Changing a minibinder against a Caulifigura coniformis protein

Target, from the carboxypeptidase regulatory-like domain-containing protein of Caulifigura coniformis: MSTPARSSLTAAIVLMASLTGCSGGVELNRREVRGSVTMKGEPLETGTVTLFPLGNGHVASGRIENGTFLIEQAFGPIPGDYRVEITGQKSTGKMIRVEEPGAEPREVAETKSIVPGEYNERSTLALTVGEKETVVEQSFELK

Starting binder, 63 residues: NAAILAAFLELKDKIIYFMIENFRRNRKDDDDDDEARAAFQRRLQKFQDAMQKVYKELKKALQ

Predicted structure:
């Protein structure tokens, strides 16, 4: 009795291995990135740091909490040059009711963006991720 | 194993790229404001948090 499933399984395994192998060692080549972020000398309590590759690489992002951010190694960038976008919000002290289509109404703290577009949409901030480091520490002091 | 984890991370990276590009392409200059950007950032952060949890569980399951 022939076993055609063996042939199909072998072909599938080889194909998947080829795709994964061609992509390289994504997790092994990634770096942890951490640091602090201030706006006009004040720690950003809430926001996001996003790294956009200028060449080979992928987008990496981390949450800013209490003036610091951490992008864990598994989710971090590979070596290369990156454009950095930073957003940040501050509570206004008010609660607002958010009603979105298809979702239940809820109360959330009202926030106001406090980081100018020159540090996100029009950002020229940069980060270079070196090949010799496993942890990249980079702080951003926004004016 | 390492191949499965690498494939998961690659898929996650592509989804994040798509989310960011879709948000930027669908914005209108006169309609965009801080609330739309804040809402998108919350969704992106929730997705990132979920991916970190799934990755952790997947890594644990593959041991």
């Amino acid at each position: 009795m022939s076993t055609p499933a063996r042939s199909s399984l072998t072909a599938a395994i080889v194909l998947m291995a080829s795709l994964t192998g061609c992509s390289g060692g994504v997790e092994l080549n990634r770096r942890e990135v951490r640091g602090s972020v201030t706006m006009k000398g004040e720690p950003l309590e809430t926001g996001t740091v996003t790294l956009f590759p200028l060449g080979n690489g992928h987008v990496a992002s981390g949450r800013i909490e209490n003036g610091t951010f951490l992008i864990e190694q598994a989710f971090g960038p590979i070596p290369g040059d990156y454009r950095v976008e930073i957003t940040g919000q501050k509570s206004t002290g008010k609660m607002i009711r958010v009603e979105e289509p298809g979702a239940e109404p809820r109360e959330v703290a009202e926030t106001k963006s406090i980081v100018p577009g020159e540090y996100n949409e029009r950002s020229t901030l940069a980060l270079t991720v070196g090949e010799k480091e496993t942890v990249v520490e980079q702080s951003f002091e926004l004016k | 194993n390492a191949a499965i984890l690498a494939a998961f991370l690659e898929l996650k990276d592509k989804i994040i790229y798509f989310m960011i590009e879709n948000f930027r392409r669908n914005r209108k200059d006169d309609d965009d404001d801080d609330e739309a950007r804040a809402a998108f950032q919350r969704r992106l952060q929730k997705f990132q948090d979920a991916m970190q949890k799934v990755y952790k569980e997947l890594k644990k399951a593959l041991q």

Two binder helices face a site made largely of strands. The target offers hydrophobic side chains (Leu28, Phe52, Phe75), threonines (Thr48, Thr111) and scattered charges (Arg30, Arg63, Glu85, Glu121). All structures and binding outcomes here are computed predictions, not measurements.

Residues spelled out in full are the binder's; three-letter names are the target's unless marked otherwise. Each variant is made from, and compared with, the best design so far. Changes carry forward only where stated.

1. Isoleucine 20 rests on Phe52, glutamine 45 hydrogen-bonds to Arg63, and lysine 59 grazes Glu27. Is predicted binding better after changing them to threonine, lysine and arginine, respectively? Result: No, it is worse. No reliable pose emerges. Lost hydrophobic contact or repulsion from Arg63 may contribute.

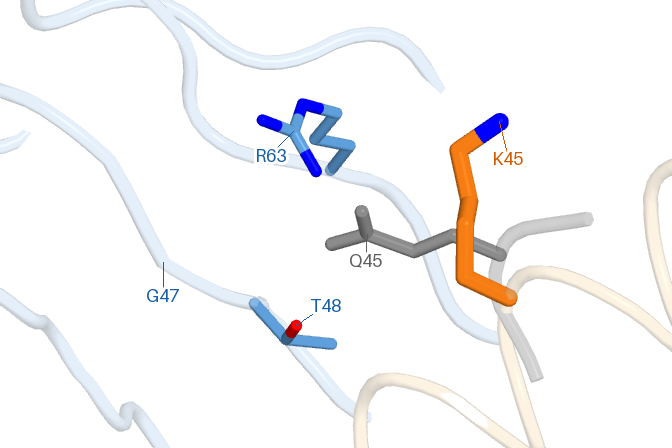
Glutamine 45 to lysine near Gly47, Thr48 and Arg63, with the old side chain gray, the new orange and target residues blue. The close-ups each come from a single predicted structure, whose polar contacts are dashed; only those that persist from model to model count as bonds in the text.

2. Glutamine 52 lies against Phe75. Which way does predicted binding move on changing it to glutamate? Result: It stays about flat. The pose shifts, but the similarly sized glutamate keeps that contact, and lysine 56 pairs with Glu72.

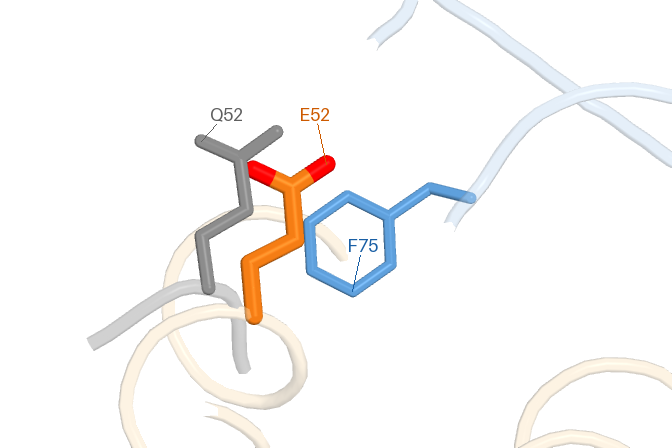
Glutamine 52 to glutamate, beside Phe75.

3. Alanine 2 has no steady contact, and glutamate 35 sits near Glu110. What verdict would you give changing both to lysine? Result: Favourable; predicted binding rises, and both are kept. Lysine 2 brushes Leu28, alanine 6 settles against it, and lysine 35 has no steady partner. Relieving repulsion from Glu110 may help, though neither change is tested alone.

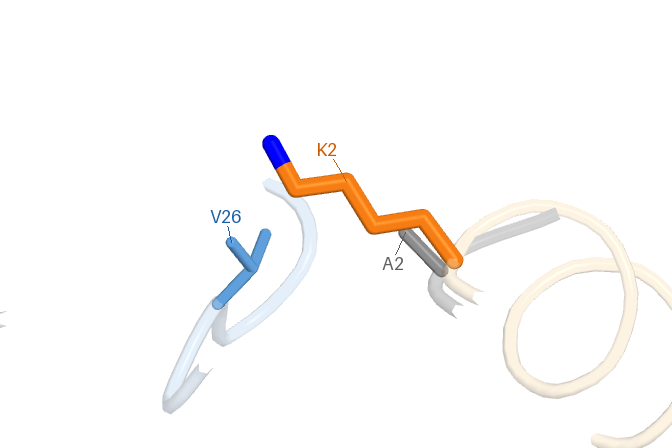
Alanine 2 to lysine near Val26, with the old binder overlaid on the new pose.

4. Alanine 38 only grazes Thr111. What is the net effect of changing it to serine? Result: A large loss in predicted binding. Serine also just reaches Thr111, and the pose shifts. The contacts do not explain so large a drop.

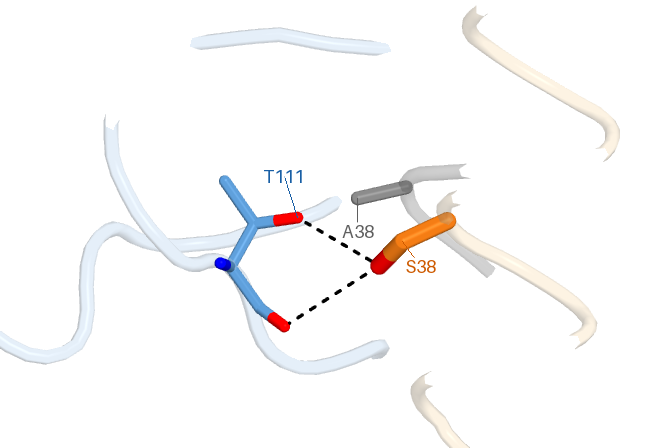
Alanine 38 to serine, beside Thr111.

5. Lysine 2 brushes Leu28, and arginine 27 forms a salt bridge with Glu121. Does changing lysine 2 to methionine and arginine 27 to lysine cost affinity? Result: Yes, predicted affinity falls sharply. Methionine lies on Glu27 and the salt bridge survives, but the pose shifts and alanine 6 leaves Leu28, which may account for some of the loss.

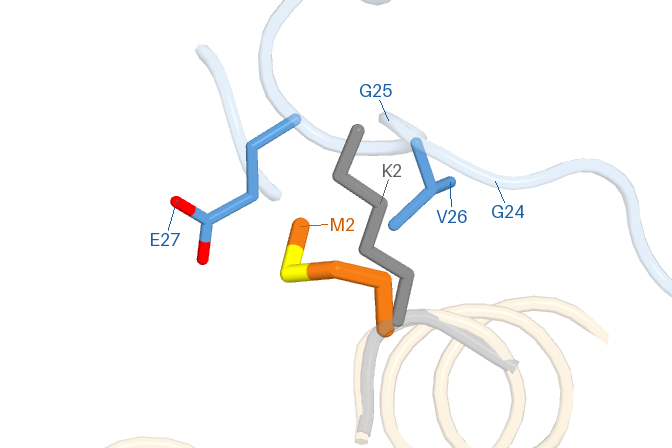
Lysine 2 to methionine near Val26 and Glu27, with the old binder overlaid on the new pose.

6. Methionine 51 lightly touches Phe75. Is binding better after changing it to phenylalanine? Result: No, it is predicted to be far worse. The rings meet, but the pose shifts, separating alanine 6 from Leu28 and lysine 12 from Phe75. The rigid ring probably pushes the binder out of place.

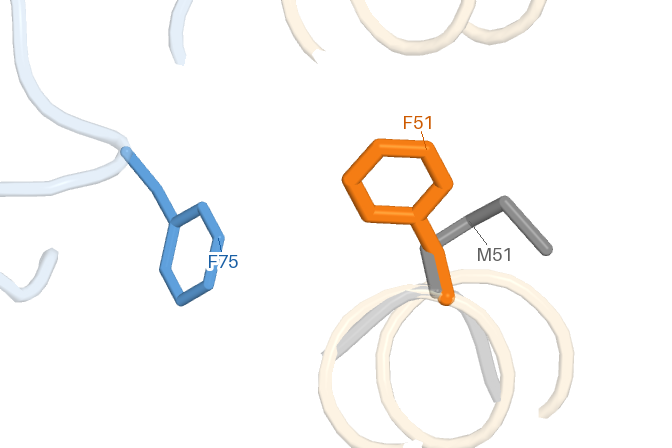
Methionine 51 to phenylalanine near Phe75, with the old binder overlaid on the new pose.

7. Arginine 37 pairs with Glu121, leucine 44 grazes Thr48, and glutamine 48 hydrogen-bonds to Ser61. Which way does binding move on changing them to histidine, valine and glutamate, respectively? Result: Steeply downward in the prediction. No dependable pose remains. Histidine is usually uncharged, so losing the salt bridge is one possible cause.

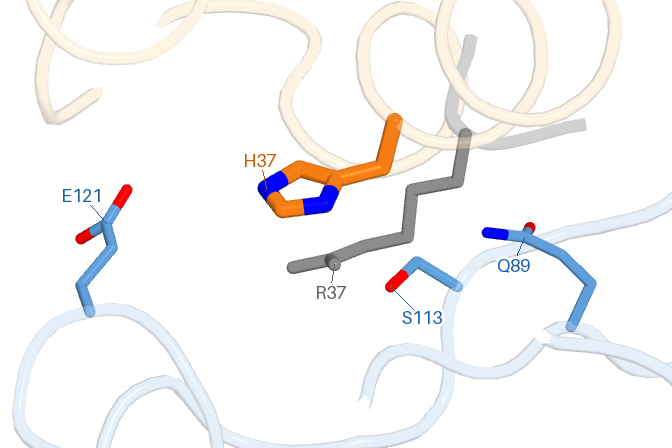
Arginine 37 to histidine, near Gln89, Ser113 and Glu121.

8. Isoleucine 20 rests on Thr50 and Phe52, and glutamine 41 on Gly47. How would you judge isoleucine 20 to methionine with glutamine 41 to leucine? Result: Unfavourable; predicted binding goes down. In a different pose, methionine meets Phe52 and Val59, while leucine meets Phe52 and Glu85. The pair may favour a poorer fit around Phe52.

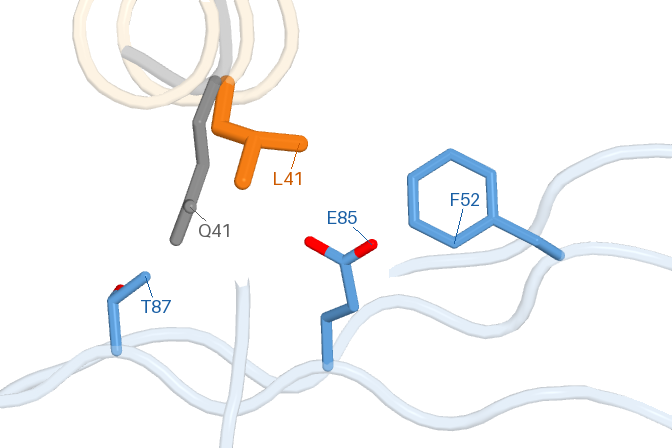
Glutamine 41 to leucine near Phe52, Glu85 and Thr87, with the old binder overlaid on the new pose.

9. Glutamine 41 sits against Gly47. What is the net effect of changing it alone to phenylalanine? Result: A net loss in predicted binding. The ring lies on Thr87, and the shifted binder loses contacts with Leu28 and Glu121, suggesting an awkward fit on this polar patch.

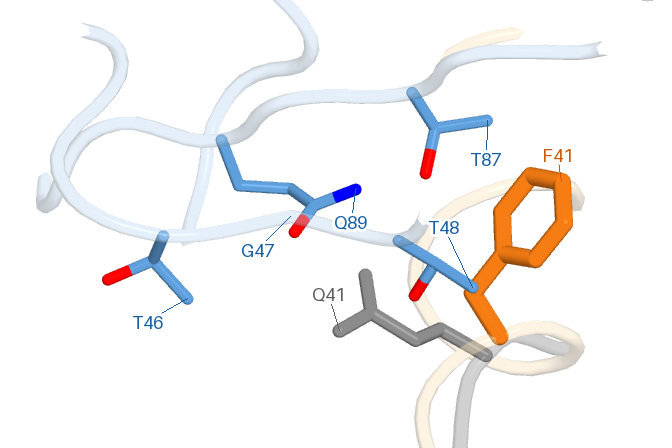
Glutamine 41 to phenylalanine, near Gly47, Thr48 and Thr87.

10. Alanine 6 lies against Leu28. Does changing it to glutamate cost affinity? Result: No, predicted affinity rises, and the change is kept. Glutamate retains the contact, and lysine 2 now sits more firmly on Leu28. Opposite charges one helical turn apart may steady this end of the binder.

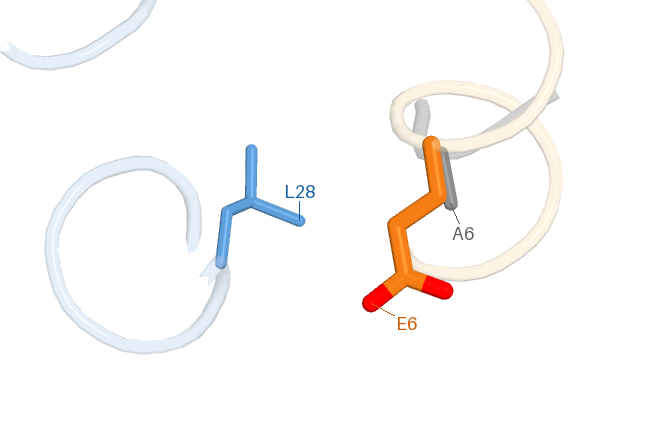
Alanine 6 to glutamate, beside Leu28.

11. Leucine 44 just reaches Thr48 and Ser61. Is predicted binding better after changing it to phenylalanine? Result: Better, yes, and the change is kept. The ring presses against both residues, probably filling spare space well enough to outweigh the hydrogen bonds that glutamine 48 loses with Ser61.

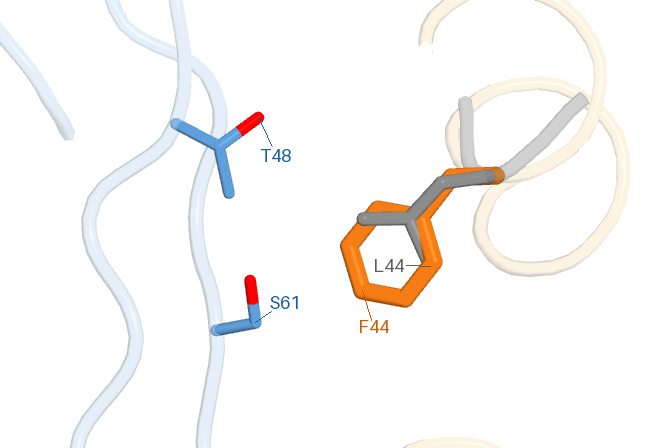
Leucine 44 to phenylalanine, beside Thr48 and Ser61.

12. Aspartate 34 touches Lys112 and hydrogen-bonds to the Ser113 backbone; alanine 38 grazes Thr111. Which way does predicted binding move with aspartate 34 to asparagine and alanine 38 to serine? Result: It stays about level. Asparagine keeps both contacts, and serine now hydrogen-bonds to Thr111. Serine's effect seems to depend on its surroundings.

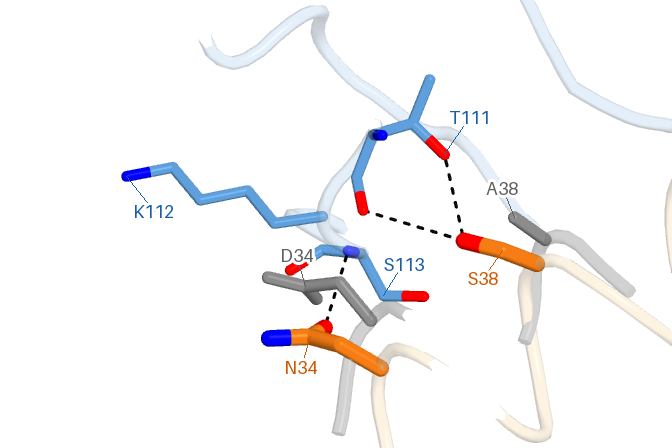
Aspartate 34 to asparagine and alanine 38 to serine, near Thr111, Lys112 and Ser113.

13. Aspartate 13 pairs with Arg30 and touches His58. Arginine 24, near Arg83, pairs with Glu85 and touches Glu121. What is your verdict on aspartate 13 to glutamine with arginine 24 to leucine? Result: Very unfavourable; predicted binding drops sharply. No trustworthy pose is found, plausibly because two salt bridges go at once.

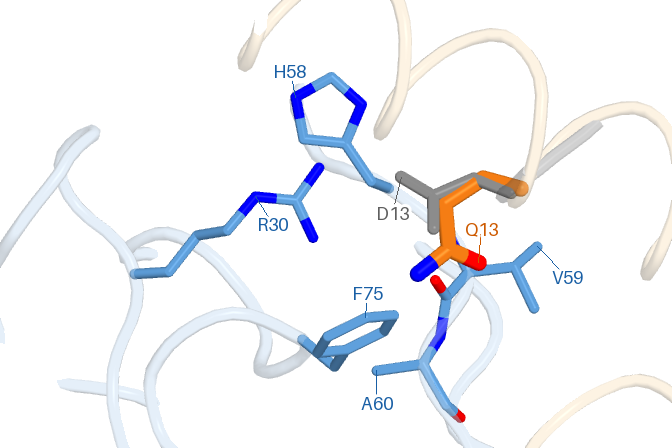
Aspartate 13 to glutamine near Arg30 and His58, with the variant overlaid on the earlier pose.

14. Aspartate 13 pairs with Arg30; arginine 42 pairs with Glu100 and touches Val108, close to Arg106. What is the net effect of aspartate 13 to glycine with arginine 42 to glutamate? Result: Essentially none on predicted binding. Glycine only brushes Val59, while glutamate keeps Val108 and pairs with Arg106. Turning that repulsion into attraction may offset the lost bridges.

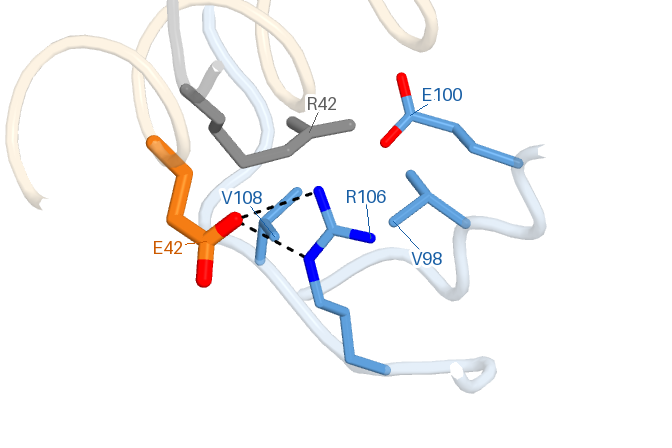
Arginine 42 to glutamate, near Glu100, Arg106 and Val108.

15. Glutamate 21 has no steady contact, alanine 38 grazes Thr111, and glutamine 45 lies on Arg63. Does changing them to methionine, serine and phenylalanine, respectively, cost affinity? Result: No, predicted affinity rises, and all three are kept. Methionine reaches Phe52, and serine hydrogen-bonds to Gln89 and Thr111. Phenylalanine covers Thr48 and Arg63, its backbone hydrogen-bonding to the latter. Each could contribute.

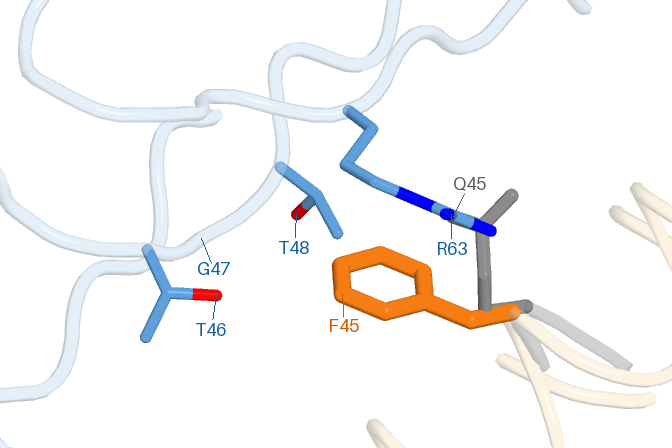
Glutamine 45 to phenylalanine, near Thr48 and Arg63.

16. Arginine 27 pairs with Glu121, phenylalanine 44 covers Thr48 and Ser61, and aspartate 49 pairs with Arg63. Which way does predicted binding move on changing them to valine, tyrosine and alanine, respectively? Result: Far downward. Tyrosine keeps the packing and hydrogen-bonds to Ser61, but valine and alanine have no steady partners. The two lost salt bridges are the likeliest cause.

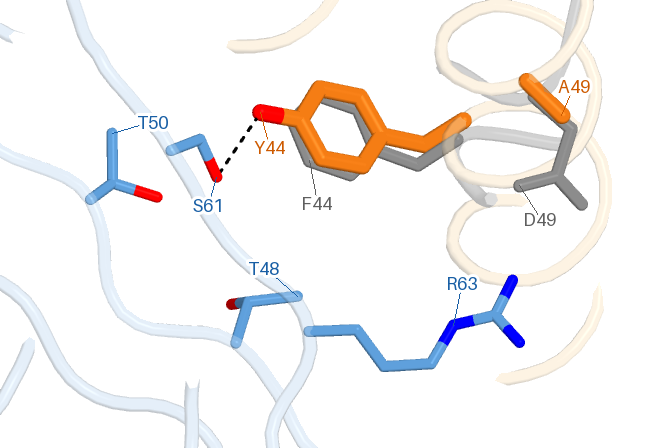
Phenylalanine 44 to tyrosine and aspartate 49 to alanine, near Thr48, Ser61 and Arg63.

17. Lysine 12 touches Phe75 near Arg30, aspartate 13 pairs with Arg30, and glutamine 41 now hydrogen-bonds to Thr46. How would you judge changing them to tyrosine, glycine and tyrosine, respectively? Result: Neutral; predicted binding is about flat. Tyrosine 12 grazes Phe75, and glycine brushes Val59. Tyrosine 41 lies on Thr48 and hydrogen-bonds to Thr87, perhaps compensating for lost contacts.

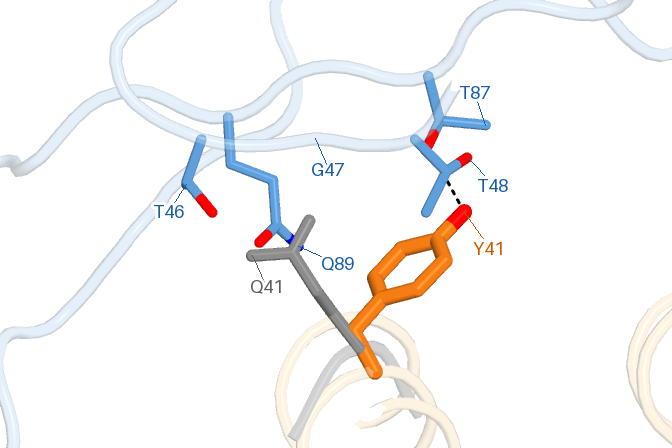
Glutamine 41 to tyrosine, near Thr46, Thr48 and Thr87.

18. Aspartate 34 touches Lys112 and hydrogen-bonds to the Ser113 backbone. What is the net effect of changing it alone to asparagine? Result: Essentially none on predicted binding. Both contacts persist, so the charge appears dispensable.

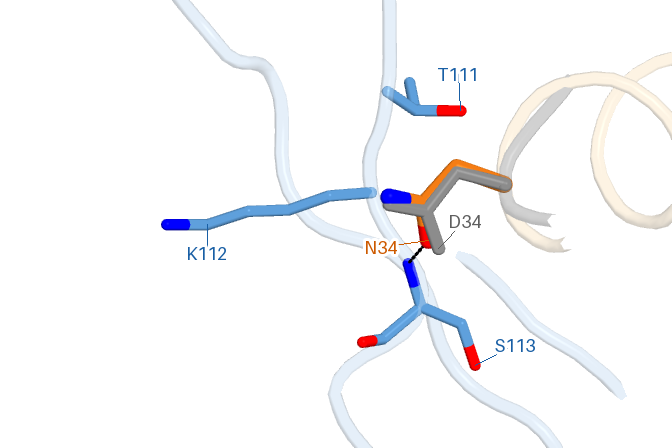
Aspartate 34 to asparagine, near Thr111, Lys112 and Ser113.

The best design overall is variant 15, with a confidently modelled interface and far better predicted binding than the start. It carries the new binder residues Lys2, Glu6, Met21, Lys35, Ser38, Phe44 and Phe45.

Final sequence: NKAILEAFLELKDKIIYFMIMNFRRNRKDDDDDDKARSAFQRRFFKFQDAMQKVYKELKKALQ

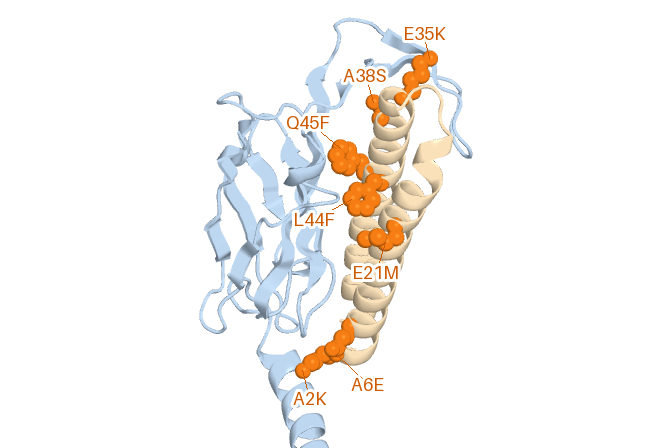
The final complex, with the target pale blue, the binder pale orange and side chains that differ from the start as orange spheres.

The predictions favour hydrophobic cover over the target's strands, most clearly phenylalanine 44 on Thr48 and Ser61. Isoleucine 20 and methionine 21 on Phe52, and phenylalanine 45 on Arg63, fit this pattern but are tested only in combinations. Glutamate 6 beside lysine 2 is favoured at Leu28.

Around this core, the predictions favour complementary charges: arginine 24 for Glu85, arginine 27 for Glu121 and aspartate 49 for Arg63, again judging from combined changes. Aspartate 13 can be spared in some combinations. Hydrogen-bonding side chains suit binder positions 34 and 41, while serine 38 fits only in some settings. The predictions argue against phenylalanine at binder positions 41 and 51, and against stripping salt bridges without making up for them.